The surface this antibody covers on its target, a bacteriophage HNH endonuclease, runs from a positively charged helix across a loop bearing a phenylalanine to the neighboring strands.

Target sequence: MPRKGTPKKTGPSQETRELVYERDGCRCARCGRHAGNGPMSIQHRRARGMGGTRQPNTNSPSNLILLCGDGVRGCHGHIEQNRAEARKAGYNIPQFVANPETIPVQYWDGRTYLLKDNGGKECLS

Starting antibody Fv: VH: QVQLVESGGGVVQPGRSLRLSCAASGFTLRPLIMHWVRQAPGKGLEWVAVIFLDGEDKYSVDSVKGRFTISRDNSKNTLFLQMNSLRAEDTAVYYCAKNVPLNPTFLIMDVWGQGTTVTVSS VL: QSVLTQPPSVSAAPGQKVTISCSGSSSIFEDNGVSWYQQLPGTAPKLLIYDDNKRPSGIPDRFSGSKSGTSTTLGITGLQTGDEADYYCGTLDDSLRQGVFGGGTKLTVL

In silico complex, binder last:
């Protein structure tokens, strides 16, 4: 058996990514574009620092949202370049916030939700 | 009708403690982010503390850290500020305020109480 | 310093327009929206503008907000004597982990 290198995994597990896709209906949280219509990516709401993070909830579903594009394209690229807009919608939260479950997120359907660590979401509106 | 009413202010000597209360009516406190803001006589507004809906996430201005504790009792629809080791510079009108609902930007205070006055003097 | 700076006072005649500036570092405004509050004499503050340019229900459209770079502005048109008040901008300072307000601007309507 080939010896596998052991780089640290810093991203969400495949199971967590699947939960996020299911939670978000395979649609971009910002614009509603379905994954069948182009590339999608998952964003950390509370960004990881350089070299990863030691906070246990960094990769929890409550800290993750599905957006079209990537870090330079689509809604994901757009909010990376427009941090105040991202903050207003809950796609970006301050580094000092300990619990992403407490920060609302505005979705494409005009409703506002709390995202749960278990992969669910609670509609507030 | 939505209303916040503060109470518990008074005149105290330095080093003493006070506990402020903020009673909410016309809405349920539980799903809301809540704030305390103070205003020293003749001065501007100073943000003091915020508490999130879980009652565990809370933040305060550095000048009161370790002395003031924000808390909430959702069953009584009431917000609190426990103020220990009071100093003369804590003299102010203290307002409670609710954050606008449904908005992720949590420093937007849409309903304010009338304030309660704390005077710390010997 | 990440202090929000406002002029200490502004004045204008009834019916005129006035603007009140709120200046800060670009990093504060790149991350966070700005709110504006009116405090009439002897009363609690009242929210006028949030998220830079949005008005809550019941605030007339003669109150407006805008943001560019390191500065935000509250605009008031059709000034009335009842607009005499102190005006505060406020936002979150991520690096200080706290809310911050400007020093306030006293509006006099002459």

Every structure here is computed, and every binding outcome is inferred from those models, with nothing measured. HC and LC mark the antibody's heavy and light chain residues, numbered sequentially along each chain. Each variant is built on and compared with the reference, the best design so far.

## HC 105 and LC 30

What happens with serine in place of HC Thr105 and aspartate in place of LC Glu30? Predicted binding is about the same, and neither change is kept. HC 105, in CDR-H3, still only grazes target Arg87 and Lys88. LC 30, in CDR-L1, keeps its hydrogen bond with target Ala84, which joins the backbones and needs no particular side chain.

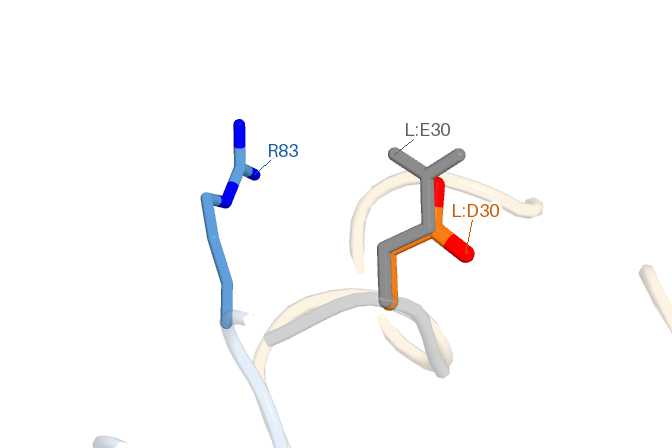
Aspartate (orange) in place of LC Glu30 (gray), with target Arg83 (blue). Throughout, dashed lines are the polar contacts of just the one model drawn; the discussion ignores those that don't recur across predictions.

## HC 104 and LC 94

How does the antibody fare with serine in place of both HC Pro104 and LC Asp94? Predicted affinity falls sharply. In the reference, the CDR-H3 proline rests against target Lys88, Ala89, Gly90 and Pro104, while the CDR-L3 aspartate forms a salt bridge with target Arg87. Serine offers neither ring nor charge, but the variant cannot be placed reliably on the target, and either change could be responsible.

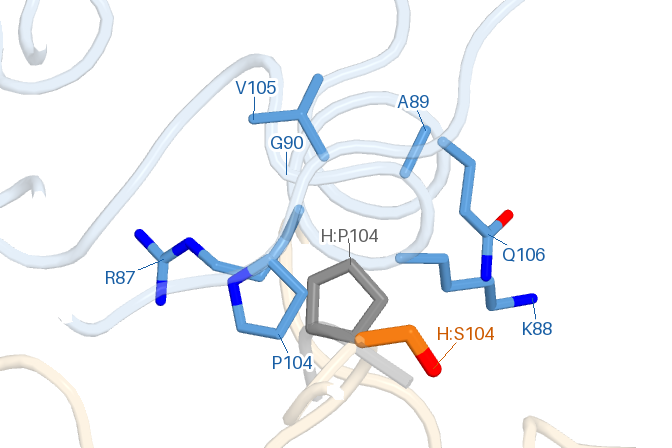
Serine in place of HC Pro104, laid onto the reference pose, with target Lys88, Ala89, Gly90 and Pro104.

## LC 97

What does threonine in place of LC Arg97 do? Predicted binding is far weaker. This CDR-L3 arginine lies against target Phe96, and its long chain and flat, charged tip suit an aromatic ring. Threonine may be a poor substitute, though the variant's pose is too uncertain to show why.

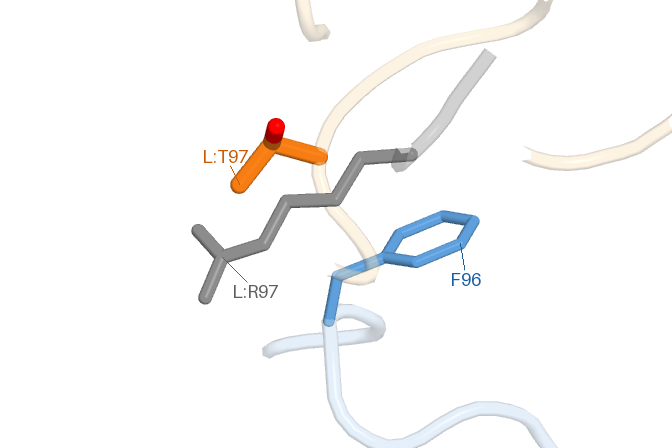
Threonine in place of LC Arg97, with target Phe96.

## LC 33

What follows from alanine in place of LC Gly33? Predicted affinity rises, and this variant becomes the reference. Glycine hardly reaches target Lys88, whereas alanine settles against it, probably because the added methyl group meets the lysine's hydrocarbon stem. Beyond CDR-L1, HC Leu32 gains contact with target Pro104, and HC Asp57 with target Ala98.

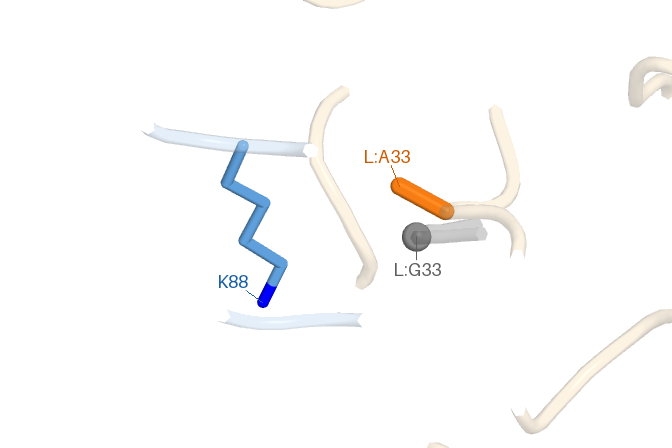
Alanine in place of LC Gly33, with target Lys88.

## HC 32

How about tryptophan in place of HC Leu32, in CDR-H1? The variant is predicted to bind worse and is set aside. Leucine touches target Pro104, but tryptophan finds no lasting partner. Although some packing appears elsewhere, HC Phe106 leaves target Phe96, LC Glu30 loses its backbone bond, and HC Arg30 nears the like charge of target Lys116. The bulky ring may shift the whole fit.

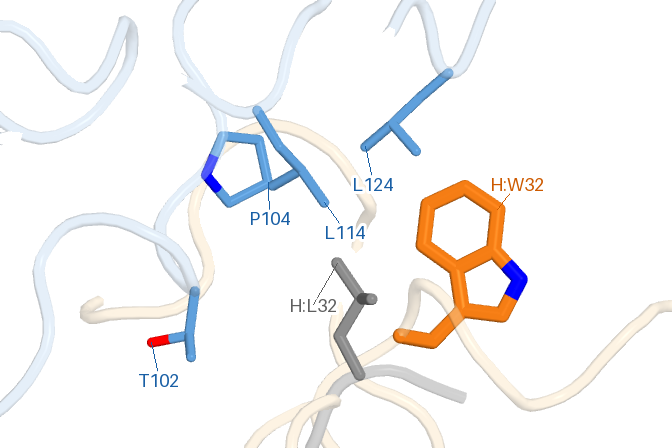
Tryptophan in place of HC Leu32, with target Thr102, Pro104, Leu114 and Leu124.

## HC 104 and LC 56

What comes of phenylalanine in place of HC Pro104 and leucine in place of LC Pro56? Predicted binding is weaker, so the reference stands. Phenylalanine touches target Ile103 and Pro104 and makes a backbone hydrogen bond with target Lys88, but gives up proline's packing around the helix end. The salt bridge to that lysine also passes from LC Asp52 to LC Asp51. LC 56 stays clear of the target, making the HC change the likelier cause.

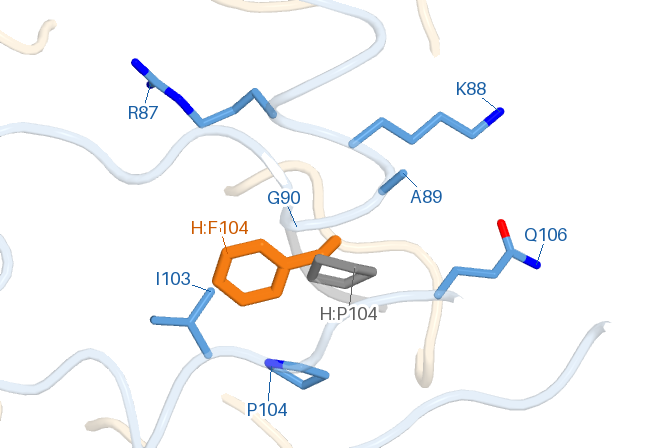
Phenylalanine in place of HC Pro104, with target Lys88, Ala89, Gly90, Ile103 and Pro104.

## HC 32 and LC 51

Where do tyrosine in place of HC Leu32 and glutamate in place of LC Asp51 lead? Predicted affinity falls, and both are dropped. Like tryptophan, tyrosine loses contact with target Pro104. In CDR-L2, glutamate gains a salt bridge with target Lys88 as LC Asp52 loses its own, so the lysine seems merely to trade partners.

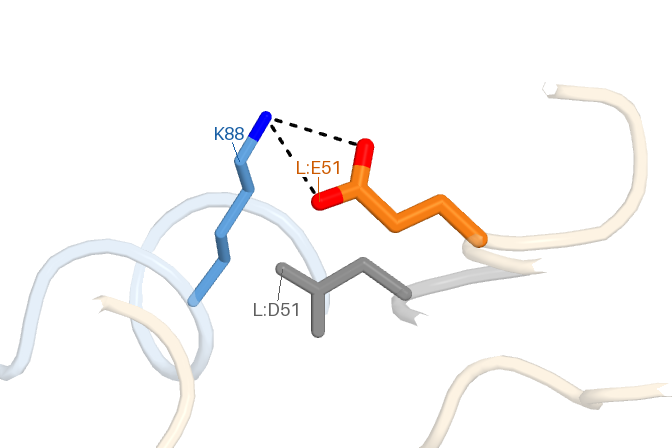
Glutamate in place of LC Asp51, with target Lys88.

## HC 103 and LC 31

What is the effect of serine in place of HC Asn103 and tyrosine in place of LC Asp31? This variant is predicted to bind better and becomes the reference. LC 31 exchanges a salt bridge with target Arg83 for packing against target Arg83, Arg87 and Asn92, and LC Glu30 now leans on that same Arg83. Aromatic rings lie well along arginines, which may explain the gain. HC 103 only brushes the target before and after, but its share cannot be separated.

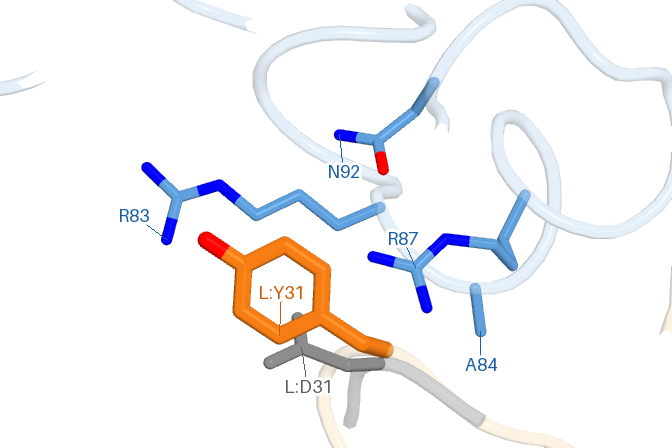
Tyrosine in place of LC Asp31, with target Arg83, Ala84, Arg87 and Asn92.

## HC 32 and LC 94

What about isoleucine in place of HC Leu32 and leucine in place of LC Asp94? Predicted binding is much weaker, and neither is kept. No dependable pose emerges to show whether HC 32 still meets target Pro104. Leucine cannot reproduce the salt bridge with target Arg87, and both variants lacking LC Asp94 fare badly, suggesting that its charge matters, though neither isolates it.

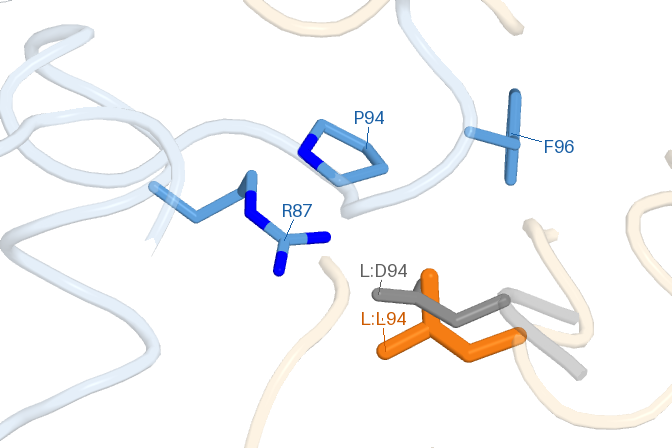
Leucine in place of LC Asp94, with target Arg87, Pro94 and Phe96.

## HC 57

What does asparagine in place of HC Asp57 bring? Predicted affinity holds about level, so aspartate stays. This CDR-H2 position loses its hydrogen bond to the backbone of target Asn99, but keeps another to target Thr102 and now also nestles against that threonine. The negative charge appears dispensable.

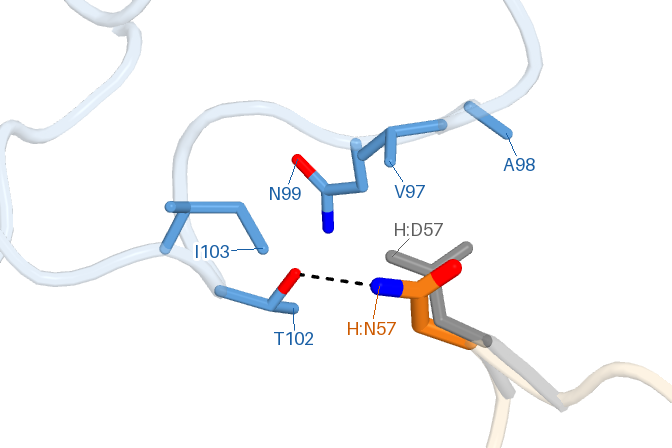
Asparagine in place of HC Asp57, with target Ala98, Asn99 and Thr102.

## LC 30 and LC 32

How do tryptophan in place of LC Glu30 and glutamine in place of LC Asn32 perform? The variant is predicted to bind far worse and is discarded. Tryptophan still touches target Arg83, but the reference's salt bridge to it and backbone bond with target Ala84 are gone. The longer glutamine loses asparagine's hydrogen bond to target Arg87. Together, the changes probably loosen CDR-L1's polar hold on the helix.

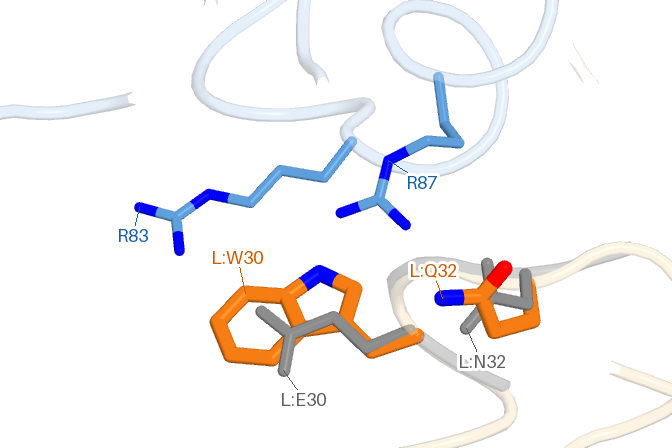
Tryptophan in place of LC Glu30 and glutamine in place of LC Asn32, with target Arg83 and Arg87.

## HC 59 and HC 106

What results from histidine in place of HC Tyr59 and leucine in place of HC Phe106? Predicted binding is stronger, and both changes enter the reference. These smaller side chains, in CDR-H2 and CDR-H3, remain against target Phe96. Tyrosine's hydrogen bonds to the backbone of target Phe96 and Ala98 disappear, while HC Asp57 switches its hydrogen bond from target Thr102 to the target Ala98 backbone. The loop may sit more comfortably, but neither change can be credited alone.

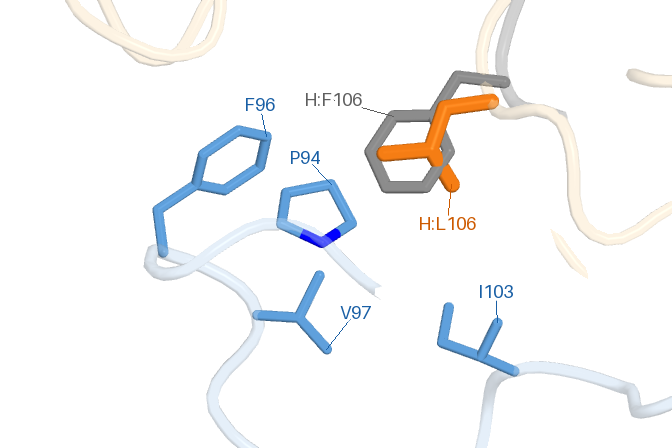
Leucine in place of HC Phe106, with target Pro94, Phe96, Val97 and Ile103.

## LC 32 and LC 52

What happens with glutamate in place of LC Asn32 and tyrosine in place of LC Asp52? Predicted affinity falls, leaving the reference unchanged. Glutamate turns the hydrogen bond with target Arg87 into a salt bridge, but tyrosine abandons the bridge to target Lys88 without finding another partner. That loss, along with lost HC packing on target Pro104, Thr112 and Leu124, may outweigh the new contacts.

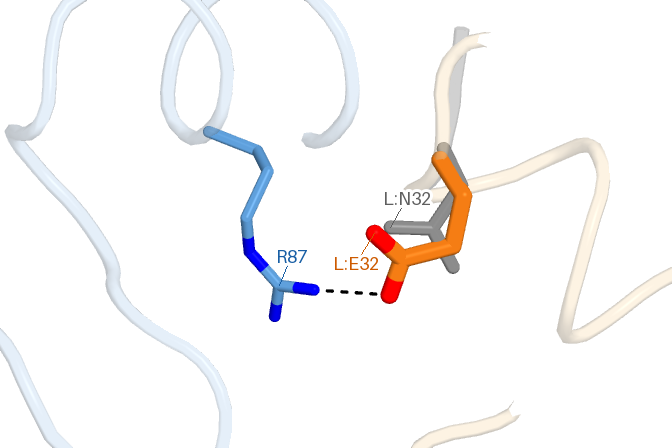
Glutamate in place of LC Asn32, with target Arg87.

## HC 57 again

How does glutamine in place of HC Asp57 compare? Predicted binding is essentially unchanged, and aspartate remains. Glutamine keeps the contacts with target Ala98 and adds hydrogen bonds to target Asn99 and Thr102, while HC Leu29 leaves target Leu124. The contacts do not clearly explain why the extra bonds bring no benefit.

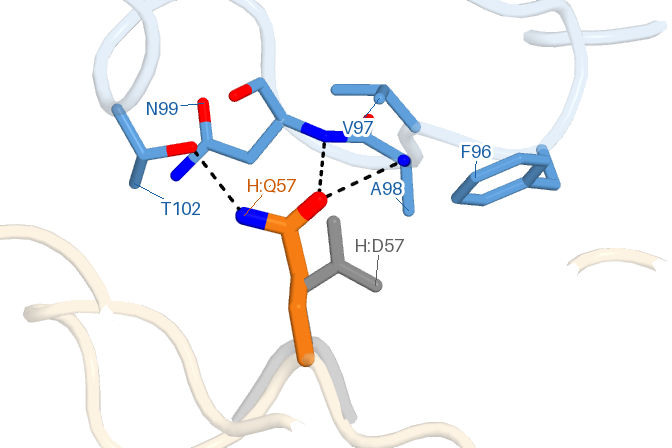
Glutamine in place of HC Asp57, with target Ala98, Asn99 and Thr102.

## LC 51 and LC 97

What do leucine in place of LC Asp51 and serine in place of LC Arg97 do together? The variant is predicted to bind worse and is not kept. Leucine still meets target Lys88, and serine still meets target Phe96, but HC Leu29, Leu32 and Leu102 each lose packing. As with threonine, a short side chain may not replace arginine against the ring, though removing an acid beside the lysine could also contribute.

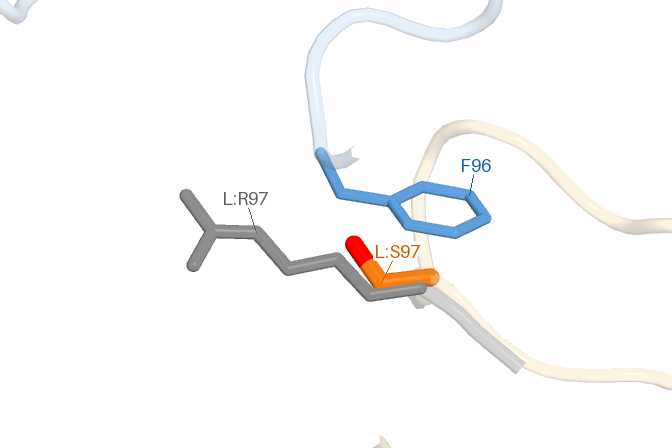
Serine in place of LC Arg97, with target Phe96.

## LC 31 and LC 32

What comes of methionine in place of LC Tyr31 and threonine in place of LC Asn32? Predicted affinity falls steeply, so the reference stands. Of tyrosine's partners, methionine retains only target Arg83, and threonine loses the hydrogen bond to target Arg87. Both changes withdraw contact from that Arg87, a plausible reason for the drop.

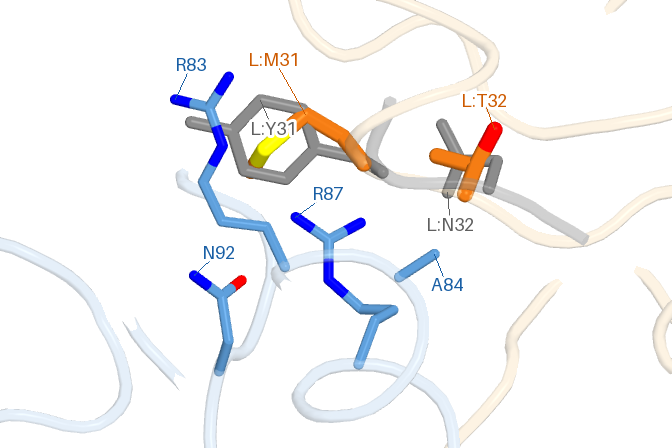
Methionine in place of LC Tyr31 and threonine in place of LC Asn32, with target Arg83, Ala84, Arg87 and Asn92.

## What the predictions favor

The best design carries HC His59, Ser103 and Leu106 with LC Tyr31 and Ala33. It is predicted to bind far better than the start, with a confidently modelled interface.

Its sequence: VH: QVQLVESGGGVVQPGRSLRLSCAASGFTLRPLIMHWVRQAPGKGLEWVAVIFLDGEDKHSVDSVKGRFTISRDNSKNTLFLQMNSLRAEDTAVYYCAKNVPLSPTLLIMDVWGQGTTVTVSS VL: QSVLTQPPSVSAAPGQKVTISCSGSSSIFEYNAVSWYQQLPGTAPKLLIYDDNKRPSGIPDRFSGSKSGTSTTLGITGLQTGDEADYYCGTLDDSLRQGVFGGGTKLTVL

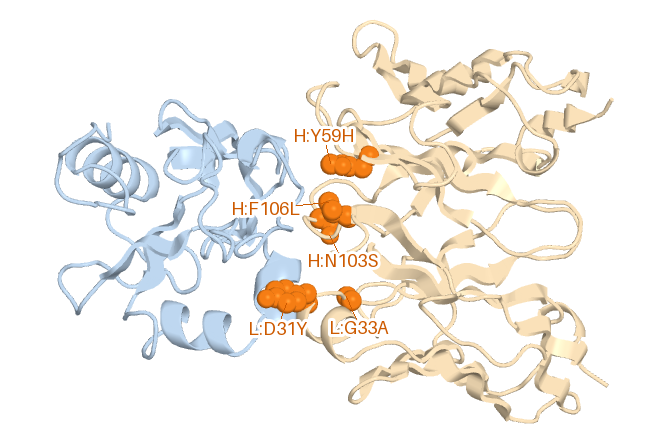
The final complex, with the target pale blue, the antibody pale orange and side chains that differ from the start as orange spheres.

Along the target's basic helix, the predictions favor a mix of charge and close packing. LC Glu30, Asp94 and Asp52 pair with target Arg83, Arg87 and Lys88, respectively. An aromatic ring at LC 31 lies across the arginines, LC Asn32 supplies a hydrogen bond, and LC Ala33 and Asp51 sit against the lysine.

Around target Phe96, they favor the long LC Arg97 together with medium-sized side chains at HC 59 and 106. Near target Pro104, they favor the compact, nonpolar HC Pro104 and Leu32. HC 57 is more forgiving, accepting an acid or an amide.

They argue against large aromatics at HC 32 or 104, short side chains at LC 97, and stripping the helix of its polar partners, though much of this evidence comes from paired changes. A new salt bridge or hydrogen bond does not ensure stronger predicted binding, so weigh it against what the rest of the interface gives up.